Engineer: A helical surface mixes charged groups, which are costly to strip of water, with nonpolar side chains that favor burial. How can a nanobody satisfy both on this bacterial four helix bundle protein?

The target sequence is: MKSYRDLEIYTLSYDLAVKVHKISLKLPKYELYEEGSQIRRSSKGITSCIVEGYGRKKYKADFTKFIIYAHASCDETILHLNFLKDTHDFIAKEIEVLFDDYNKLGSKINKFLQYIETEWN

The starting nanobody, numbered sequentially rather than by an antibody scheme, is: QLQLVESGGGLVQAGGSLRLSCTASGSPSVMGWFRQGPGKEREFVAYIVLIVGRPYYADSVKGRFTISRDNAKNTLYLQMNSLKSEDTAVYYCAALQKDGKSSAVWGKGTRVTVSS

Analyst: Every structure and binding effect discussed here is computed, not measured. The starting nanobody is our first incumbent, the design to beat, and it has no reliable placement on the target.

Engineer: What do the binder substitutions S102→T and A104→L do?

Analyst: Predicted binding is reduced. Both add nonpolar bulk, but neither design settles into a dependable pose, so contacts cannot explain the loss.

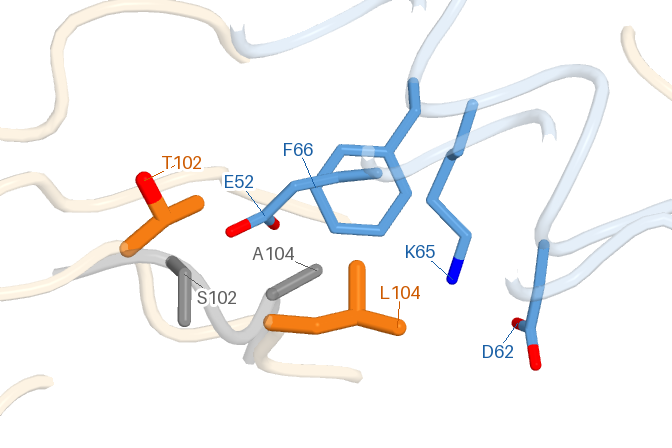
S102→T and A104→L near target E52, D62, K65 and F66, with the old binder overlaid on the new pose, old side chains gray, new ones orange and target residues blue. The close-ups each come from a single predicted structure, whose polar contacts are dashed; the text goes by what most predictions agree on, which may be fewer bonds.

Engineer: And S102→Y with S103→R?

Analyst: That is a predicted gain, and this variant becomes the incumbent. A defined pose emerges, with Y102 grazing target N82 and F99, although R103 lies near the like-charged target K85. The aromatic ring may offer useful surface, but neither substitution can be credited alone.

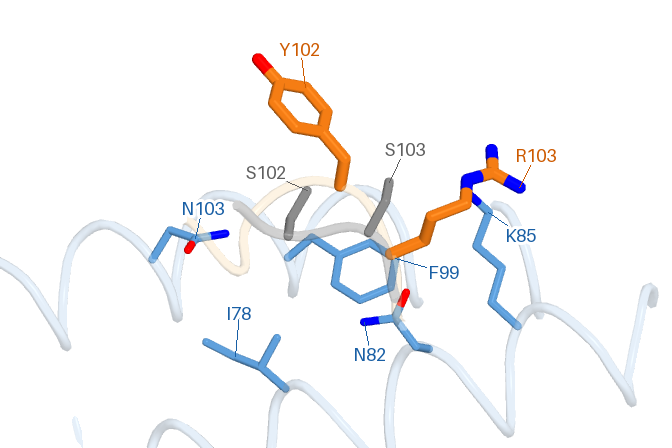
S102→Y and S103→R with target I78, N82, K85, F99 and N103.

Engineer: What about G100→D?

Analyst: Predicted binding is essentially unchanged, so G100 stays. Its faint contact with target N103 disappears, while binder K101 gains a salt bridge to target D75, packing against I78 and a backbone hydrogen bond to N82. These additions bring no evident net benefit.

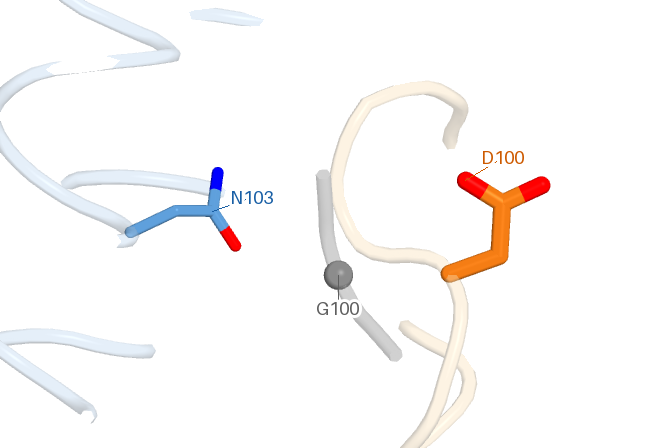
G100→D beside target N103.

Engineer: How does A104→L fare alone?

Analyst: This variant is expected to be a weaker binder. A104 rests against target N82 and forms a backbone hydrogen bond to it; with leucine, the pose becomes uncertain. A branched hydrocarbon may fit poorly beside that polar amide.

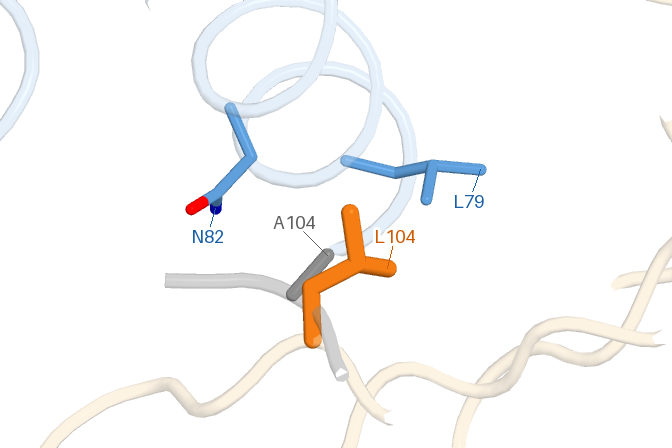
A104→L with target L79 and N82.

Engineer: Suppose V30→K, K101→R and R103→Q come together.

Analyst: The predicted loss is large. In the incumbent, V30 lies against target D75 and L79, K101 skims target F99 and N103, and R103 is near target K85. The variant has no reliable pose. Burying lysine at position 30 may be costly, though the three effects are entangled.

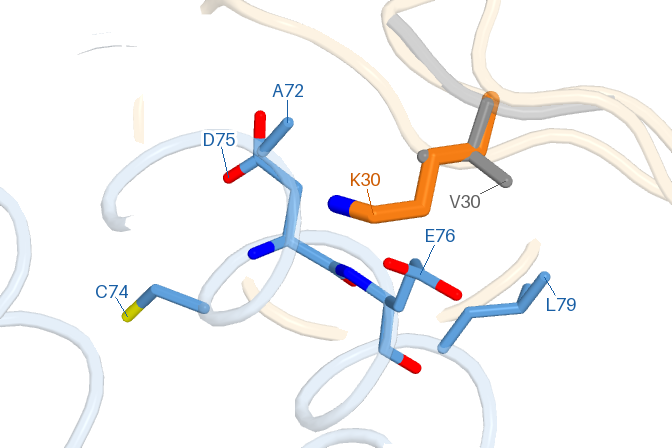
V30→K, overlaid on the earlier pose, with target A72, D75, E76 and L79.

Engineer: What happens with S29→L and V49→I?

Analyst: Predicted binding is reduced, and the placement becomes doubtful. S29 hydrogen-bonds to target D75, and V49 sits against target E76. Leucine cannot replace the hydroxyl and isoleucine may crowd its neighbor, so either could be responsible.

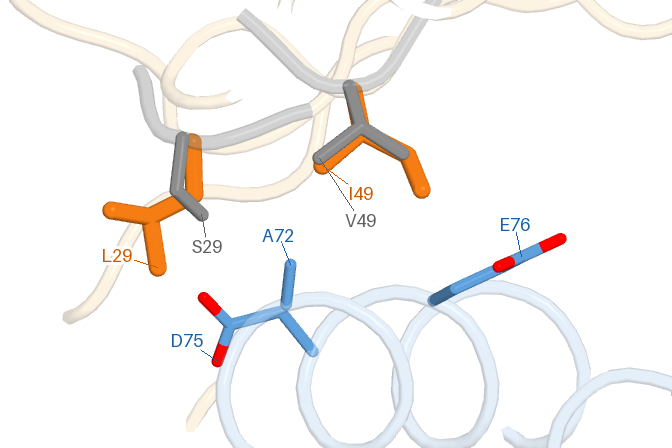
S29→L and V49→I with target A72, D75 and E76.

Engineer: And K101→R by itself?

Analyst: Predicted binding stays about level, and the incumbent keeps lysine. K101 only brushes target F99 and N103, and arginine finds no lasting partner, suggesting that this position contributes little.

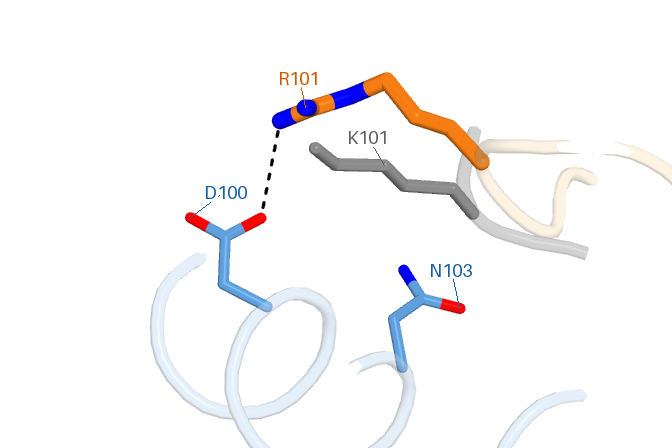
K101→R near target D100 and N103.

Engineer: What does V30→G do?

Analyst: It brings a predicted loss. Glycine removes the side chain that meets target D75 and L79, and no clear pose remains. Lost packing or a more flexible backbone could account for that.

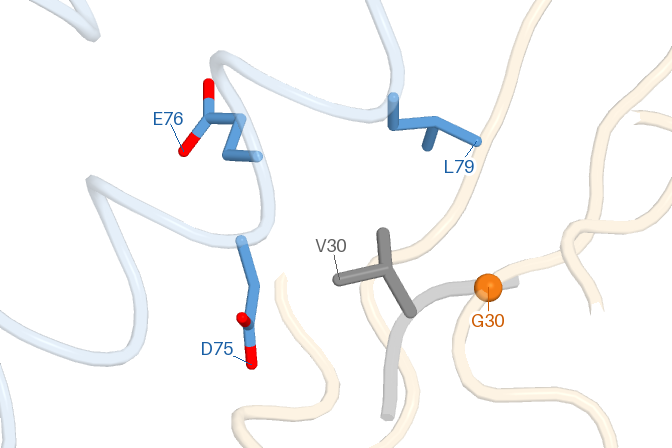
V30→G with target D75, E76 and L79.

Engineer: And V30→H?

Analyst: Predicted binding is greatly reduced. A larger, polar ring replaces valine against target D75 and L79, and the nanobody cannot be placed reliably. Taken with glycine, this suggests a space suited to a compact nonpolar group.

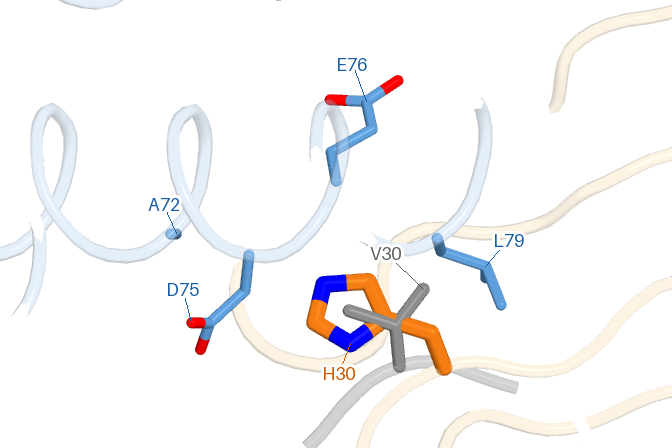
V30→H with target A72, D75, E76 and L79.

Engineer: How about I51→W, D99→S and K101→T?

Analyst: That variant is expected to be a much weaker binder, and its pose is unresolved. Beforehand, I51 packs against target I68, D99 has no steady partner, and K101 hardly reaches target F99 and N103. Tryptophan's bulk is a plausible cause, but it is not isolated.

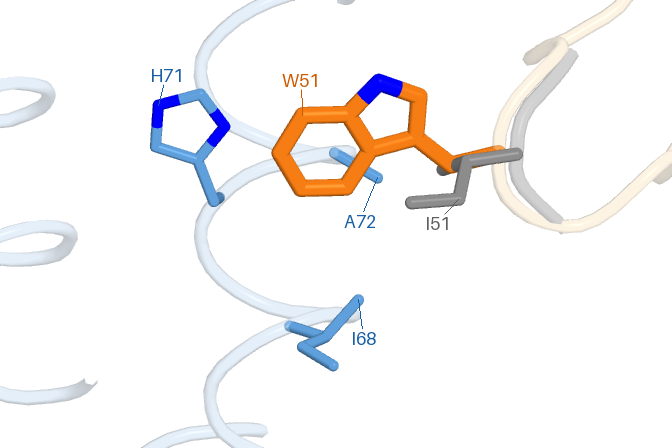
I51→W with target I68, H71 and A72.

Engineer: What comes of P28→I, Y47→K and A104→N?

Analyst: Predicted binding is improved, and all three enter the incumbent. Position 28 has no steady contact before or after. Y47 hydrogen-bonds to target R41 and E76; K47 instead makes a salt bridge with E76 and hydrogen bonds to target Q38 and H80. It keeps the packing against E76 and H80, despite the nearby positive R41.

N104 hydrogen-bonds to target N82 and the backbone of L79, packing against both, whereas alanine meets only N82. Elsewhere, binder V30, F44 and Y102 gain packing against target E76, H80 and F99, respectively. Better polar pairing may explain the gain, but the credit belongs to the set.

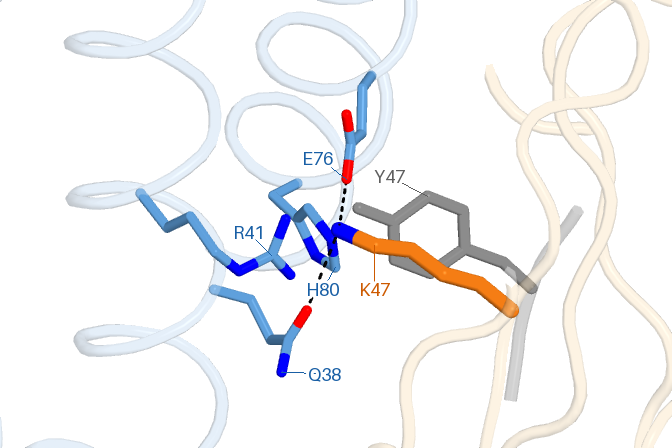
Y47→K with target Q38, R41, E76 and H80.

Engineer: What does V30→K do alone in this background?

Analyst: It causes a large predicted loss. Valine now nestles against target D75, E76 and L79, and lysine leaves no trustworthy pose. Even beside two acids, fit seems to matter more than opposite charge.

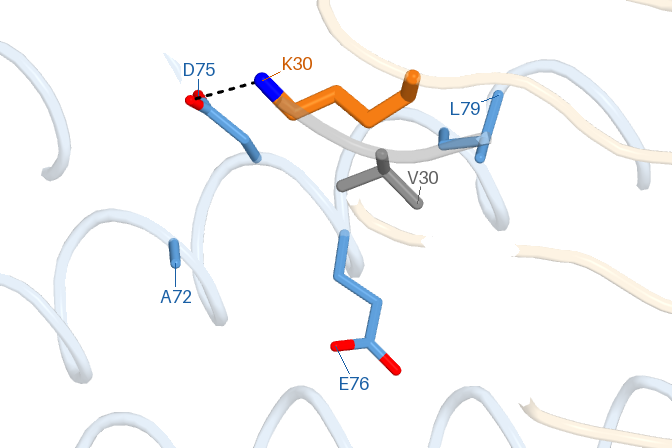
V30→K with target A72, D75, E76 and L79.

Engineer: And K47→Q, V49→D and N104→W together?

Analyst: Predicted binding is sharply reduced, with no dependable placement. Glutamine cannot keep the salt bridge to target E76, and aspartate puts a negative charge where valine touches target A72 and E76. Tryptophan lacks asparagine's amide for pairing with target L79 and N82. Any of these could contribute.

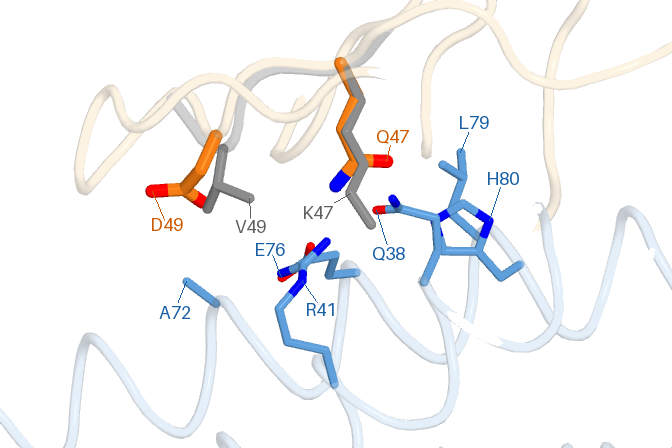
K47→Q and V49→D, overlaid on the earlier pose, with target Q38, R41, A72, E76 and H80.

Engineer: What follows from L96→T?

Analyst: A much weaker binder is expected. L96 spans target D75, I78 and L79, and the pose is uncertain with threonine. The shorter, more polar side chain probably fails to cover those two hydrophobic residues.

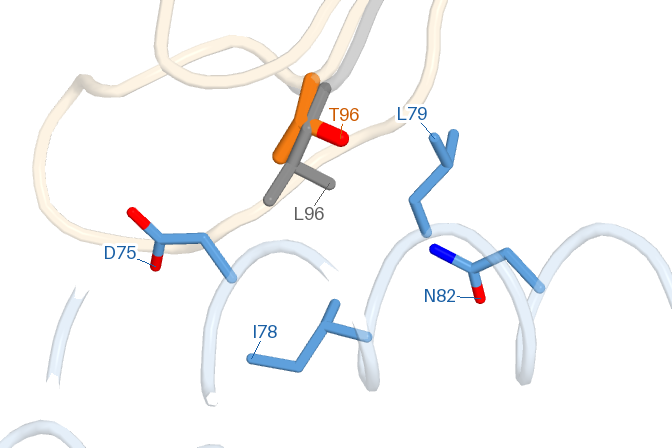
L96→T with target D75, I78, L79 and N82.

Engineer: How does R103→F turn out?

Analyst: There is a large predicted loss, along with the loss of a clear pose. R103 makes only glancing contact with target N82, so the contacts do not explain an effect this big.

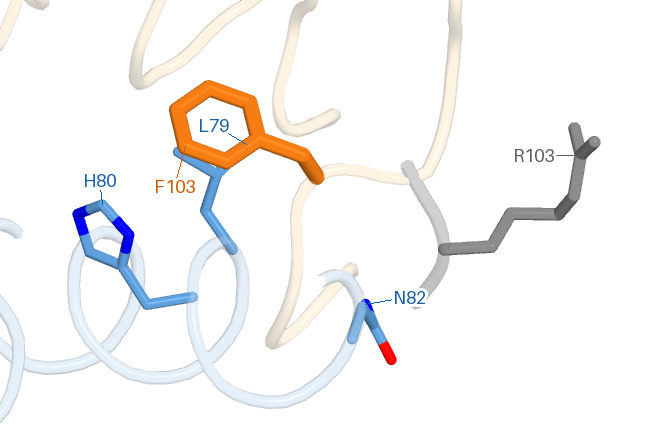
R103→F, overlaid on the earlier pose, with target L79, H80 and N82.

Engineer: What about K47→H with K98→R?

Analyst: Predicted binding is about unchanged, and both lysines stay. H47 hydrogen-bonds to target E76 and H80 and retains the packing, but gives up the E76 salt bridge and Q38 hydrogen bond. R98 loses lysine's packing and salt bridge with target D75. New contacts, from binder F44 to target E35 and from Y102 to target N82, may compensate.

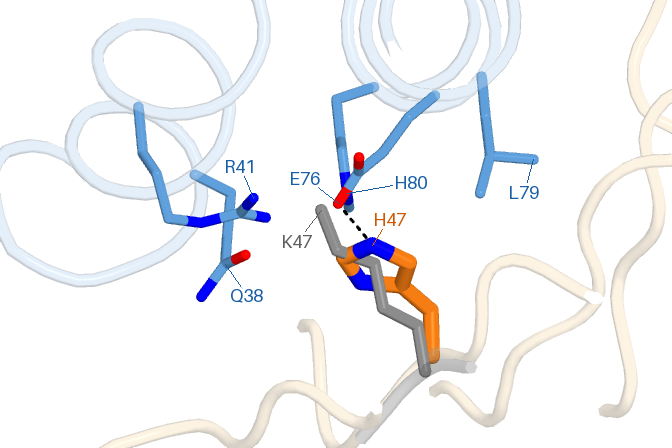
K47→H with target Q38, R41, E76, L79 and H80.

Engineer: And Y102→R?

Analyst: This is expected to be a stronger binder, and it becomes the incumbent. Tyrosine lies against target I78, F99 and N103. Arginine keeps the latter two contacts and adds a salt bridge to target D75 and a backbone hydrogen bond to N82. Its long side chain apparently supplies both packing and a complementary charge.

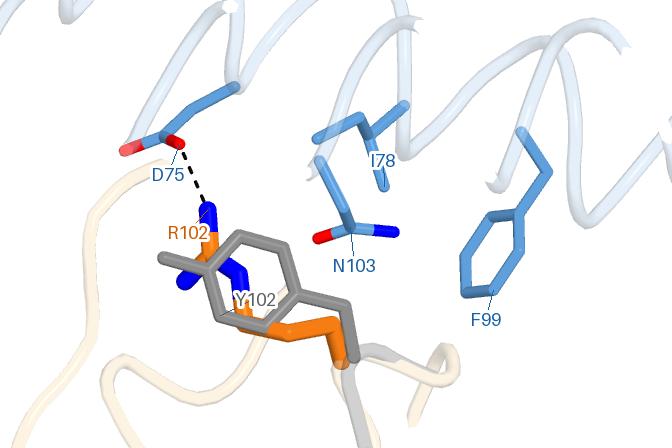
Y102→R with target D75, I78, F99 and N103.

Engineer: What does V52→I do?

Analyst: Predicted binding is improved, and the substitution is kept. Valine touches target Y69, while isoleucine also reaches A72, so the extra carbon probably fills space along the helix. Binder Y56 also gains a hydrogen bond to target R41.

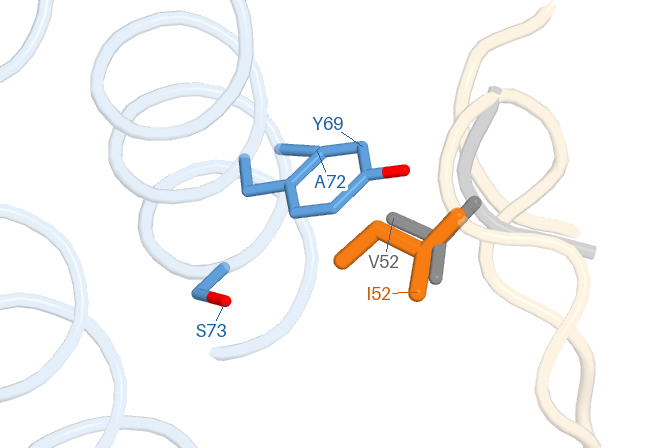
V52→I with target Y69, A72 and S73.

Engineer: Which design is best overall?

Analyst: That incumbent, a large predicted gain over the start, carries P28→I, Y47→K, V52→I, S102→R, S103→R and A104→N. Its sequence is: QLQLVESGGGLVQAGGSLRLSCTASGSISVMGWFRQGPGKEREFVAKIVLIIGRPYYADSVKGRFTISRDNAKNTLYLQMNSLKSEDTAVYYCAALQKDGKRRNVWGKGTRVTVSS

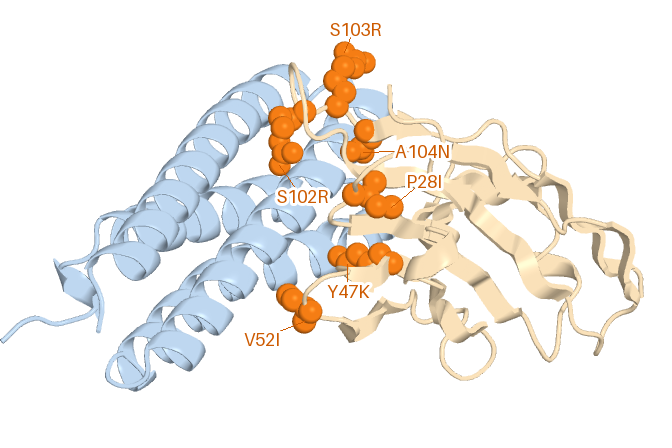
The final complex, with the target pale blue, the binder pale orange and side chains that differ from the start as orange spheres.

Engineer: So what does this target want from a binder?

Analyst: The predictions favor closely fitted nonpolar side chains along its helical face. Binder V30 and L96 cover target D75 and L79, with L96 reaching I78. Binder V49, I51 and I52 cover target I68, Y69, A72 and E76, while binder F34, R42 and W106 meet target F83.

Around that packing, they favor matched polar groups: binder S29 and R102 for target D75, Y56 for target R41, and the N104 amide for target N82 and the L79 backbone. Binder position 47 suits a hydrogen-bond donor facing target E76 and H80, with lysine and histidine both apparently acceptable.

They disfavor glycine, histidine or lysine at binder position 30, threonine at 96, leucine at 104 and, for unclear reasons, phenylalanine at 103. Leucine at 29, aspartate at 49 and tryptophan at 51 or 104 also look worth avoiding, though those predicted losses come only from combined substitutions.